# Substitutions in a minibinder against a Flavobacteriaceae nucleotidyltransferase-like protein

The target is a nucleotidyltransferase-like protein from Flavobacteriaceae.

Target sequence: MLFNNYKAAISILYHLLGANNFAITGSLADYKHLGEDVLINDIDVIIVHEEILERLNPYFKLNKNKEINYPSIPHIKRVYVYNILNIKIEIFLNEKFNEIEKCSFSGLSINFVNIIGRKKELLNFIDLSKKQKDMVRIVKYNKKLKRYNLKK

Starting binder sequence: NDDEEEFFAFLAGLKQLLKKIRKRAPKKDRKDADELMKELDQIEKKGNYTDDDVEKAFREILRELFKLLKKLKQ

This is the structural model for those sequences.
Amino acid sequence: MLFNNYKAAISILYHLLGANNFAITGSLADYKHLGEDVLINDIDVIIVHEEILERLNPYFKLNKNKEINYPSIPHIKRVYVYNILNIKIEIFLNEKFNEIEKCSFSGLSINFVNIIGRKKELLNFIDLSKKQKDMVRIVKYNKKLKRYNLKK
Amino acid sequence: NDDEEEFFAFLAGLKQLLKKIRKRAPKKDRKDADELMKELDQIEKKGNYTDDDVEKAFREILRELFKLLKKLKQ
Repeated sequence: MLFNNYKAAISILYHLLGANNFAITGSLADYKHLGEDVLINDIDVIIVHEEILERLNPYFKLNKNKEINYPSIPHIKRVYVYNILNIKIEIFLNEKFNEIEKCSFSGLSINFVNIIGRKKELLNFIDLSKKQKDMVRIVKYNKKLKRYNLKK
Repeated sequence: NDDEEEFFAFLAGLKQLLKKIRKRAPKKDRKDADELMKELDQIEKKGNYTDDDVEKAFREILRELFKLLKKLKQ
């Protein structure tokens, strides 16, 4: 069962950032697409306009602001980290939104990275994890990619 | 138990957010923020929560909190 903390944190993001200014990715998108047995840790968010973070800063501390320079994933420019209701929120600044769709979540219409987009992201992060020799992530991402490939 | 610990952490986070909302709020809206803070304190002091109690609190408290946030944007 998804904890109310996650629903509340997403509702806060929706209200502060605006529905069209962010998209949900990562394990929460996998939870939406693959089912309730998916483990959720962080909330992973994509934005395209860095300036919307000024809407969060009065209420939440920016814990991390780091330039991302992955040659194999050049469209990701920066990562920002916040905590909202004790949940780590990772916000990725991308050049544009790709492969997103509106989904109903907690009674709200929220952009999620769709199945096609998640498969592409998983492939990119598998490649990155291989270069980093992160065997735990390689196994985890391949398992999720396999689940997506079995889905109609 | 773990569910109660998560609920108390959630309430603490809401109280911190509400304090920041109150600080930015016009004087006329601070009474609403203070009343909501009292509700959060009362829920925090209550023991032996049911899942229905938690879900109702999340729904009711969040609705009021977002009403306050909307007023700040105007």

All structures and binding outcomes here are model predictions, and experiments might show something different.

## 1. Leucine 17 to phenylalanine

Against the starting binder, the leucine 17 to phenylalanine mutant is predicted to win on binding by a wide margin. In helix 1, either side chain lies against target Ile12, Tyr59 and Phe60, but the larger aromatic ring probably fills this hydrophobic patch better. Helix 3 also adjusts: binder Glu55 gains a hydrogen bond to target Asn4, while binder Phe66 leaves target Ile12 and His15. This mutant becomes the parent sequence.

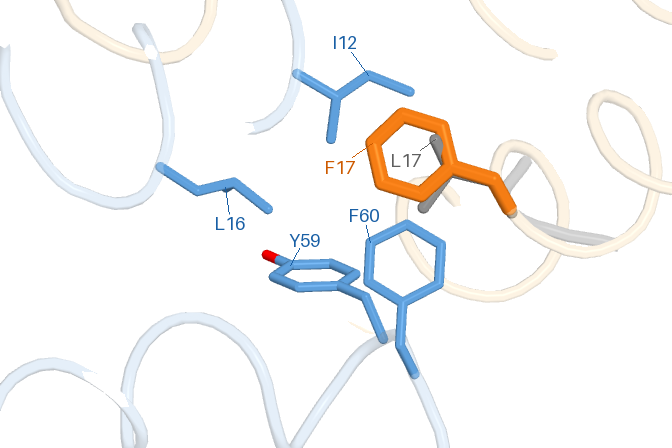
Leucine 17 to phenylalanine, with the old side chain in gray, the new one in orange, and target Ile12, Leu16, Tyr59 and Phe60 in blue. Each close-up shows one of several predicted models, with close polar atoms joined by dashes; a bond that most other predictions lack is treated as absent in the text.

## 2. Alanine 9 to serine

The alanine 9 to serine mutant shows essentially no change in computed affinity. In helix 1, alanine rests against target Asn86, whereas serine hydrogen bonds to it through both side chain and backbone. These bonds may only repay the cost of displacing water. The parent sequence stays.

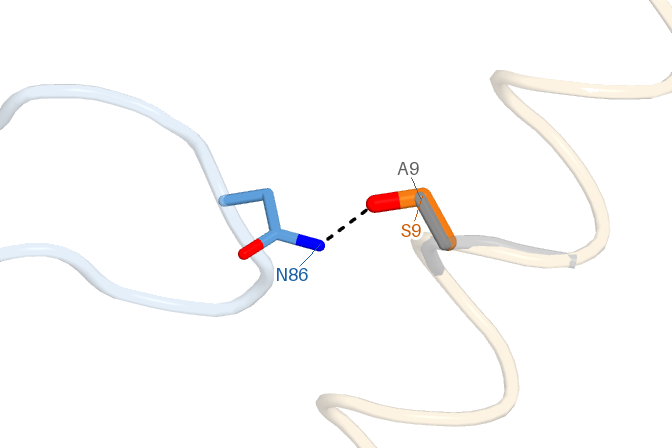
Alanine 9 to serine, beside target Asn86.

## 3. Lysine 70 to tryptophan

Carrying lysine 70 to tryptophan, the binder is expected to attach less firmly. The helix 3 lysine only grazes target His15, and tryptophan makes fuller contact with it, so the contacts do not explain the loss. Lysine is retained.

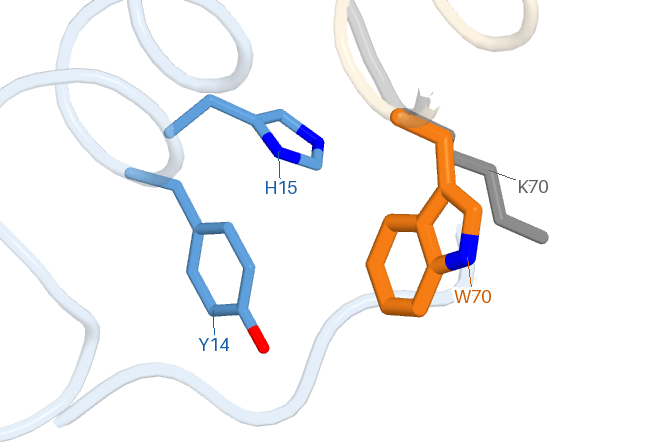
Lysine 70 to tryptophan, with target Tyr14 and His15.

## 4. Lysine 73 to phenylalanine

Changing lysine 73 to phenylalanine brings a predicted improvement in binding. Near the end of helix 3, lysine meets target His15, while phenylalanine reaches both His15 and Leu16, plausibly burying more nonpolar surface. Binder Phe66 also gains contact with target Lys7. The substitution joins the parent sequence.

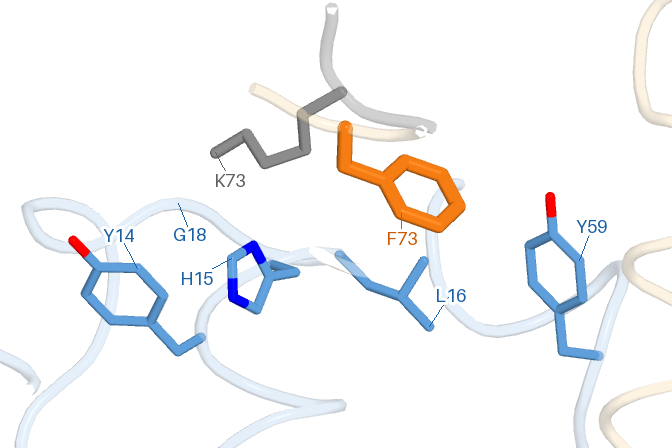
Lysine 73 to phenylalanine, with target residues including His15, Leu16 and Tyr59.

## 5. Isoleucine 21 to leucine, phenylalanine 58 to tyrosine, phenylalanine 66 to aspartate

With isoleucine 21 to leucine, phenylalanine 58 to tyrosine and phenylalanine 66 to aspartate, predicted affinity is improved. In helix 1, Leu21 preserves the contact with target Tyr59. In helix 3, Tyr58 stays against target Asn4 and Asn5, adding contact with Met1 and a hydrogen bond to Asn5. Binder Asp66 trades the old ring's contacts with target Lys7, Ser11 and Ser106 for a hydrogen bond to His15.

Binder Lys20 also gains a hydrogen bond to the backbone of target Tyr59. Better pairing of polar groups may underlie the gain, but no substitution can be credited alone. All three are carried forward.

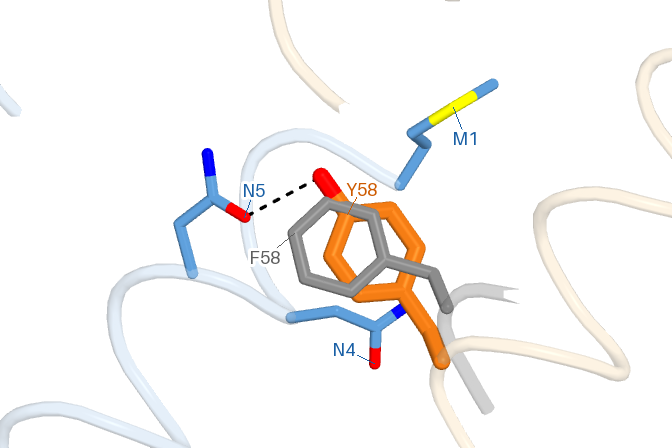
Phenylalanine 58 to tyrosine, with target Met1, Asn4 and Asn5.

## 6. Arginine 59 to aspartate

Against the parent sequence, arginine 59 to aspartate is predicted to tie on binding. The helix 3 arginine has no lasting target contact, and aspartate only brushes target Asn4. The position seems too peripheral for the charge reversal to matter, and arginine stays.

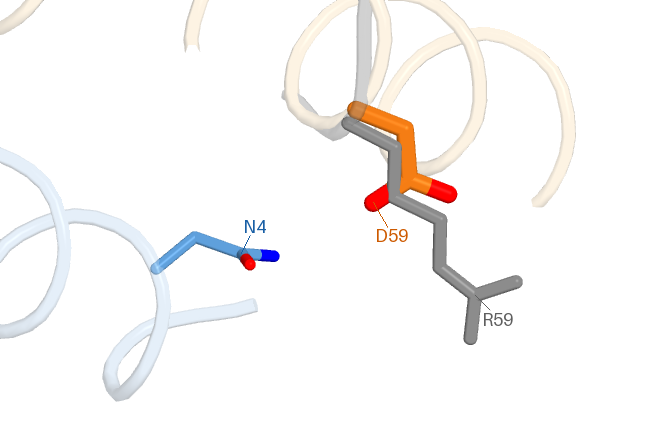
Arginine 59 to aspartate, near target Asn4.

## 7. Phenylalanine 10 to histidine

The phenylalanine 10 to histidine mutant shows a loss in computed affinity. In helix 1, phenylalanine touches target Asn5, Ala8 and Leu85. Histidine hydrogen bonds to Asn5 and the Leu85 backbone but leaves Ala8, and binder Asp51 loses target Met1. In this background, the new bonds may not make up for the lost nonpolar contact. The parent sequence is unchanged.

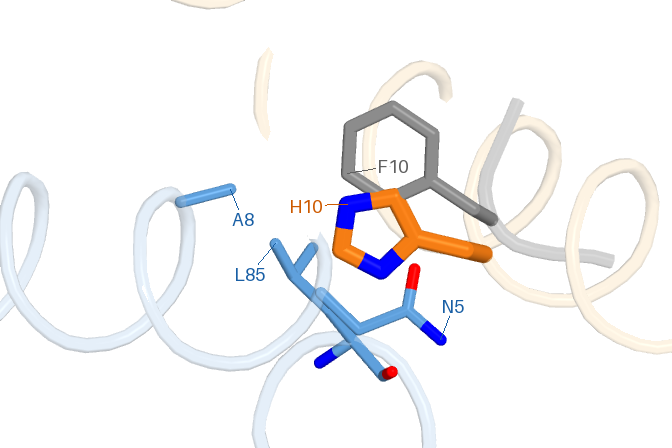
Phenylalanine 10 to histidine, with target Asn5, Ala8 and Leu85.

## 8. Phenylalanine 8 to arginine, phenylalanine 10 to histidine, leucine 62 to alanine

Carrying phenylalanine 8 to arginine, phenylalanine 10 to histidine and leucine 62 to alanine, the binder is expected to attach more firmly. Position 8 in helix 1 has no persistent target contact before or after. Binder His10 gives up target Asn5 and Ala8 but stays on Leu85 and hydrogen bonds to its backbone. In helix 3, Ala62 keeps target Lys7 and Ala8 and loses Asn4.

Elsewhere, binder Leu65 gains target Ile12, binder Ala9 meets target Asn86, and binder Asp66 hydrogen bonds to target Ser11, while contacts with target Met1 disappear. Since His10 alone is unfavorable, one or both companions presumably offset it or change its setting; the smaller Ala62 might let helix 3 settle differently. All three enter the parent sequence.

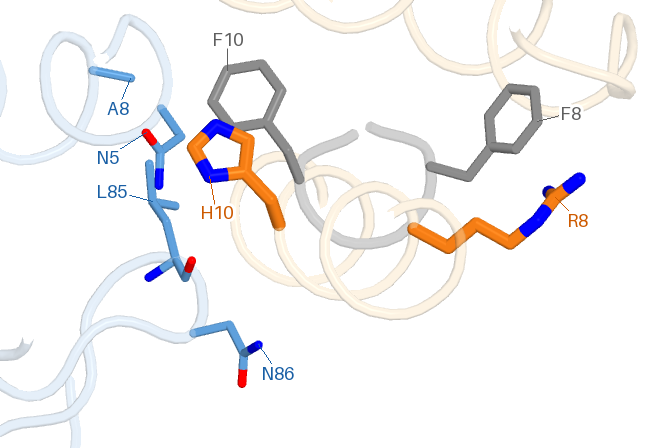
Phenylalanine 10 to histidine and phenylalanine 8 to arginine, with target Asn5, Ala8, Leu85 and Asn86.

## 9. Leucine 65 to tyrosine

Changing leucine 65 to tyrosine brings a steep decline in predicted binding. The helix 3 leucine sits against target Ala8 and Ile12, whereas tyrosine finds no stable contact. Binder Ala62 also loses target Ala8, and binder Phe73 loses target His15. The long, hydroxyl-tipped ring probably cannot fit this nonpolar site. Leucine is kept.

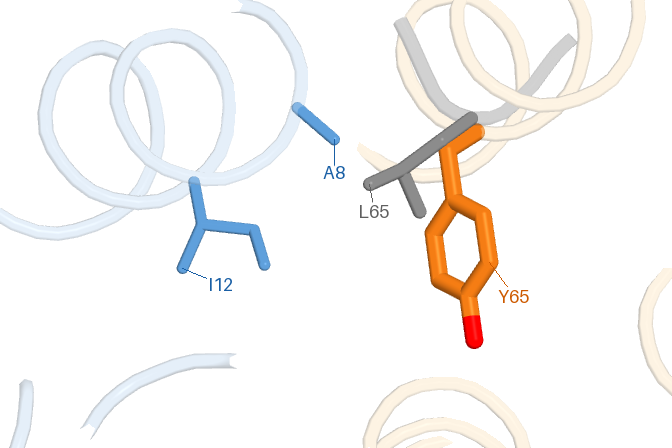
Leucine 65 to tyrosine, with target Ala8 and Ile12.

## 10. Phenylalanine 17 to histidine

With phenylalanine 17 to histidine, predicted affinity is severely compromised. Phenylalanine engages target Ile12, Tyr59 and Phe60, but the mutant cannot be placed reliably on the target. This patch appears to need hydrophobic bulk, which a smaller polar ring does not supply. Phenylalanine remains.

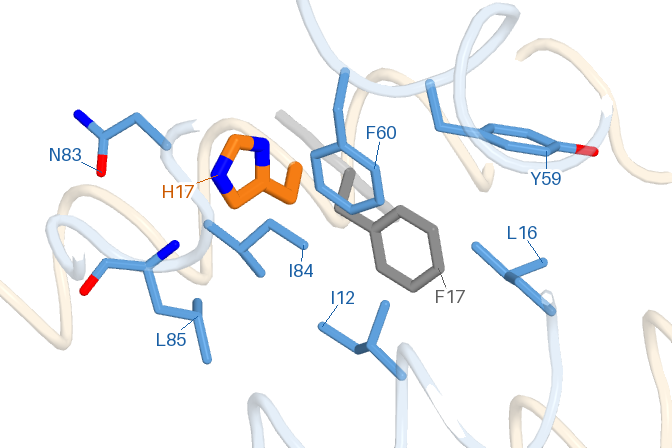
Phenylalanine 17 to histidine, with target residues including Ile12, Tyr59, Phe60 and Leu85.

## 11. Alanine 9 to leucine, arginine 24 to isoleucine, glutamate 55 to serine

Against the parent sequence, the combination of alanine 9 to leucine, arginine 24 to isoleucine and glutamate 55 to serine is predicted to lose heavily on binding. Beforehand, helix 1 meets target Asn86 through Ala9 and target Pro58 and Tyr59 through Arg24, while Glu55 in helix 3 hydrogen bonds to target Asn4. None of the replacements holds a contact. The binder shifts, and its Leu21 leaves target Tyr59. The individual effects cannot be separated, and the mutant is dropped.

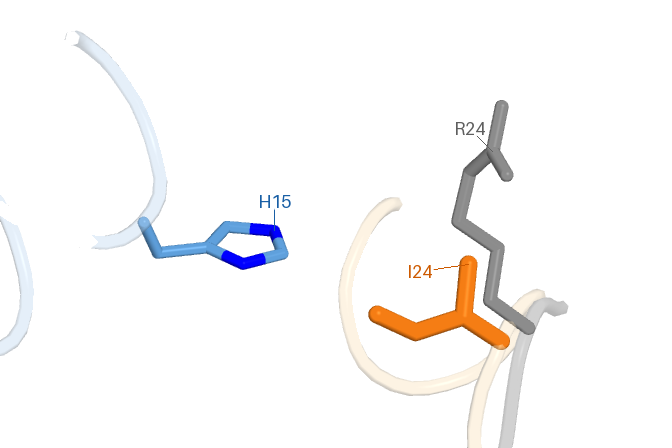
Arginine 24 to isoleucine, with target His15 and the old binder superimposed on the new pose.

## 12. Leucine 65 to proline

The leucine 65 to proline mutant shows a large loss in computed affinity. Leucine contacts target Ala8 and Ile12, whereas the mutant has no dependable bound arrangement. Proline lacks a backbone amide hydrogen and probably distorts helix 3, besides removing leucine's fit. The parent sequence stands.

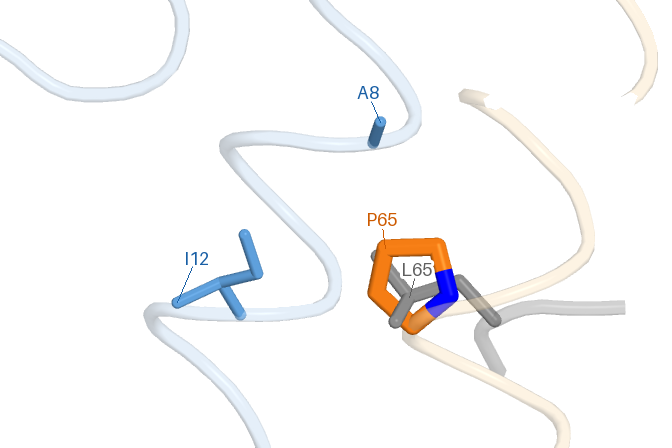
Leucine 65 to proline, with target Ala8 and Ile12.

## 13. Histidine 10 to lysine, arginine 59 to serine, aspartate 66 to glycine

Carrying histidine 10 to lysine, arginine 59 to serine and aspartate 66 to glycine, the binder is expected to attach far less firmly. Binder Lys10 touches target Asn5 in place of Leu85, forfeiting the backbone hydrogen bond. Binder position 59 skims target Asn4 either way. Binder Gly66 loses the hydrogen bonds to target Ser11 and His15 and may also loosen its helix. The lost bonds are plausible causes, though none is isolated. No substitution is kept.

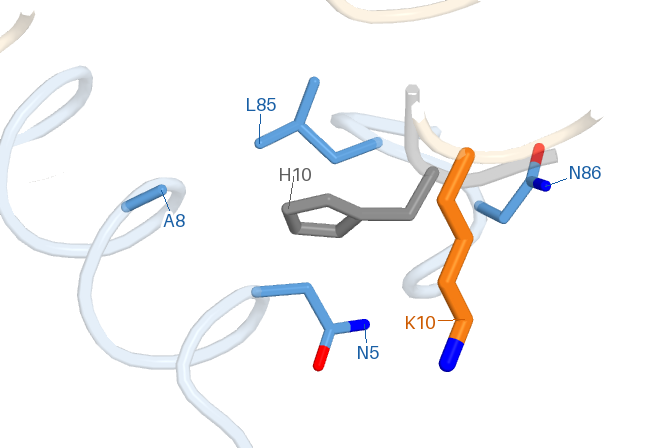
Histidine 10 to lysine, with target Asn5, Ala8, Leu85 and Asn86.

## 14. Glutamate 6 to glutamine, tyrosine 58 to phenylalanine, leucine 69 to lysine

Changing glutamate 6 to glutamine, tyrosine 58 to phenylalanine and leucine 69 to lysine brings a sharp decline in predicted binding. In the parent sequence, Glu6 of helix 1 grazes target Asn86, Tyr58 meets target Asn4 and Asn5, and Leu69 of helix 3 lies against target Ile12 and His15. The mutant's placement is too uncertain to assign contacts. A charge beside the nonpolar target Ile12 is one possible cause. The mutant is set aside.

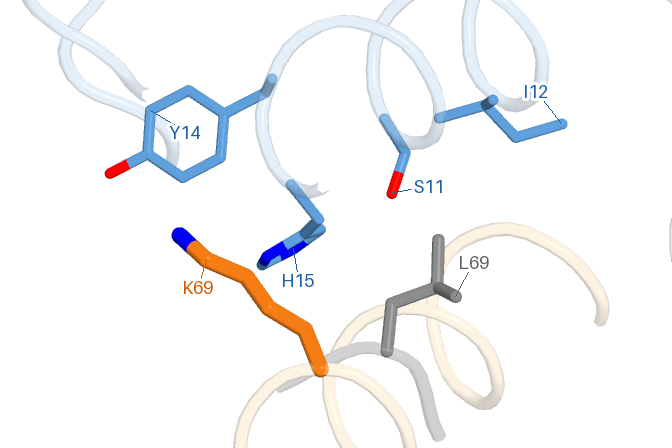
Leucine 69 to lysine, overlaid on the earlier design's pose, with target Ser11, Ile12, Tyr14 and His15.

## 15. Lysine 70 to arginine

With lysine 70 to arginine, predicted affinity is essentially unaltered. Both long, positive side chains rest on target His15 and seem interchangeable, although binder Phe73 loses its contact with that residue. Lysine stays.

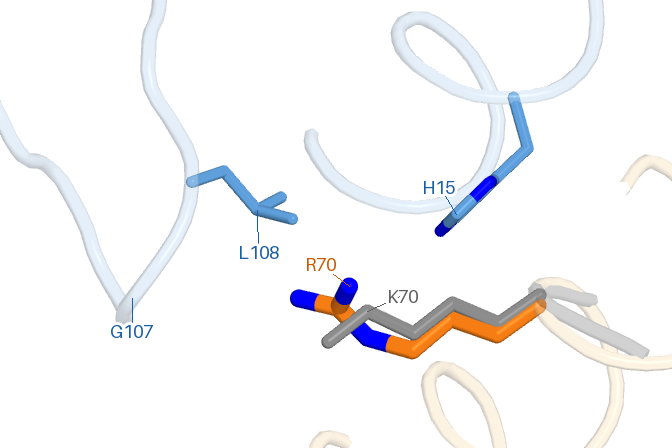
Lysine 70 to arginine, with target His15, Gly107 and Leu108.

## 16. Leucine 69 to methionine

Against the parent sequence, leucine 69 to methionine is predicted to tie on binding. Methionine keeps target His15 and exchanges Ile12 for Leu16, while binder Phe73 loses target His15. One hydrophobic contact apparently stands in for another. Leucine is retained.

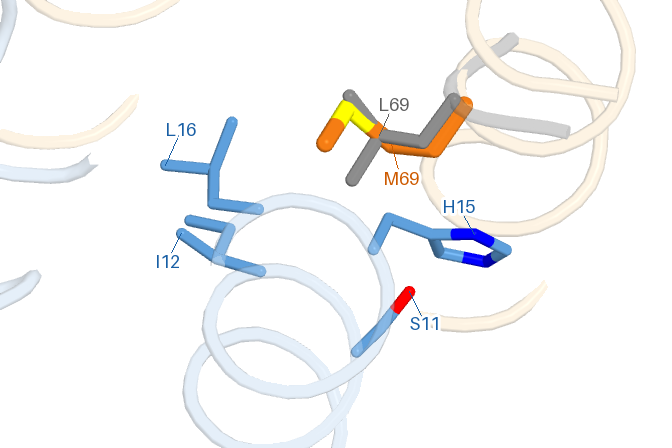
Leucine 69 to methionine, with target Ser11, Ile12, His15 and Leu16.

## 17. Glutamate 55 to glutamine, leucine 69 to tryptophan, phenylalanine 73 to tryptophan

The mutant combining glutamate 55 to glutamine, leucine 69 to tryptophan and phenylalanine 73 to tryptophan shows a large loss in computed affinity. In the parent sequence, Glu55 hydrogen bonds to target Asn4, while Leu69 and Phe73 together cover target Ile12, His15 and Leu16. No trustworthy complex emerges for the mutant. Tryptophans a helical turn apart may crowd this surface, though the glutamine could also contribute. The parent sequence is kept.

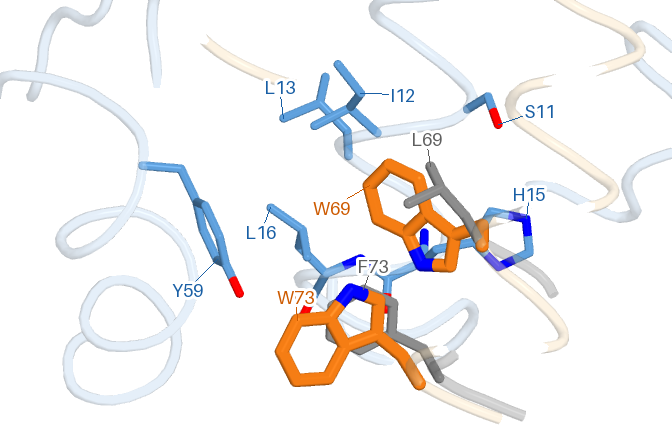
Leucine 69 to tryptophan and phenylalanine 73 to tryptophan, overlaid on the earlier design's pose, with target residues including Ile12, His15, Leu16 and Tyr59.

## Final design and what the predictions favor

The best design is mutant 8, which has a confidently modelled interface and is predicted to bind far better than the starting binder. It differs from the start by Arg8, His10, Phe17, Leu21, Tyr58, Ala62, Asp66 and Phe73.

Final binder sequence: NDDEEEFRAHLAGLKQFLKKLRKRAPKKDRKDADELMKELDQIEKKGNYTDDDVEKAYREIARELDKLLKKLFQ

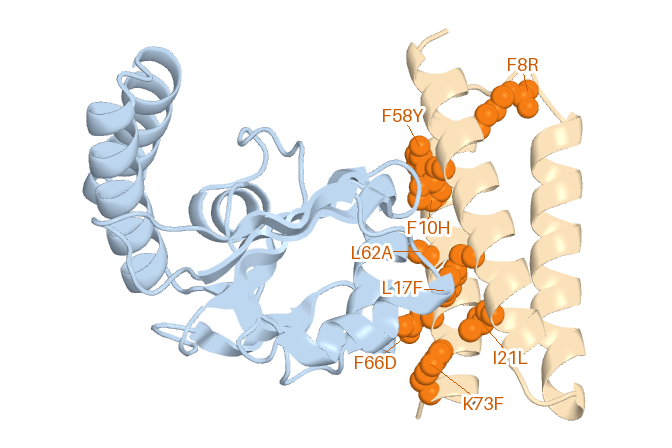
The final complex, with the target in pale blue, the binder in pale orange and side chains that differ from the start as orange spheres.

The predictions favor a well-fitted hydrophobic center: phenylalanine at binder position 17 against target Ile12, Tyr59 and Phe60, leucine at 65 against target Ala8 and Ile12, leucine or methionine at 69, and phenylalanine at 73 over target His15 and Leu16. Binder Leu14 covers target Leu85, and binder Lys20, Leu21 and Arg24 gather around target Tyr59.

Around this center, the favored design makes hydrogen bonds from binder His10 to the target Leu85 backbone, from Glu55 to target Asn4, and from Asp66 to target Ser11 and His15. Binder His10, Tyr58, Ala62 and Asp66 are supported only in combinations, and added hydrogen bonds alone do not ensure a predicted gain. Binder position 59 tolerates either charge.

The predictions disfavor a polar ring at binder position 17, tyrosine or proline at 65, and tryptophan at 70. Combined substitutions also argue, less directly, against charge or great bulk at 69 and against stripping away the contacts of binder His10, Arg24, Glu55 and Asp66.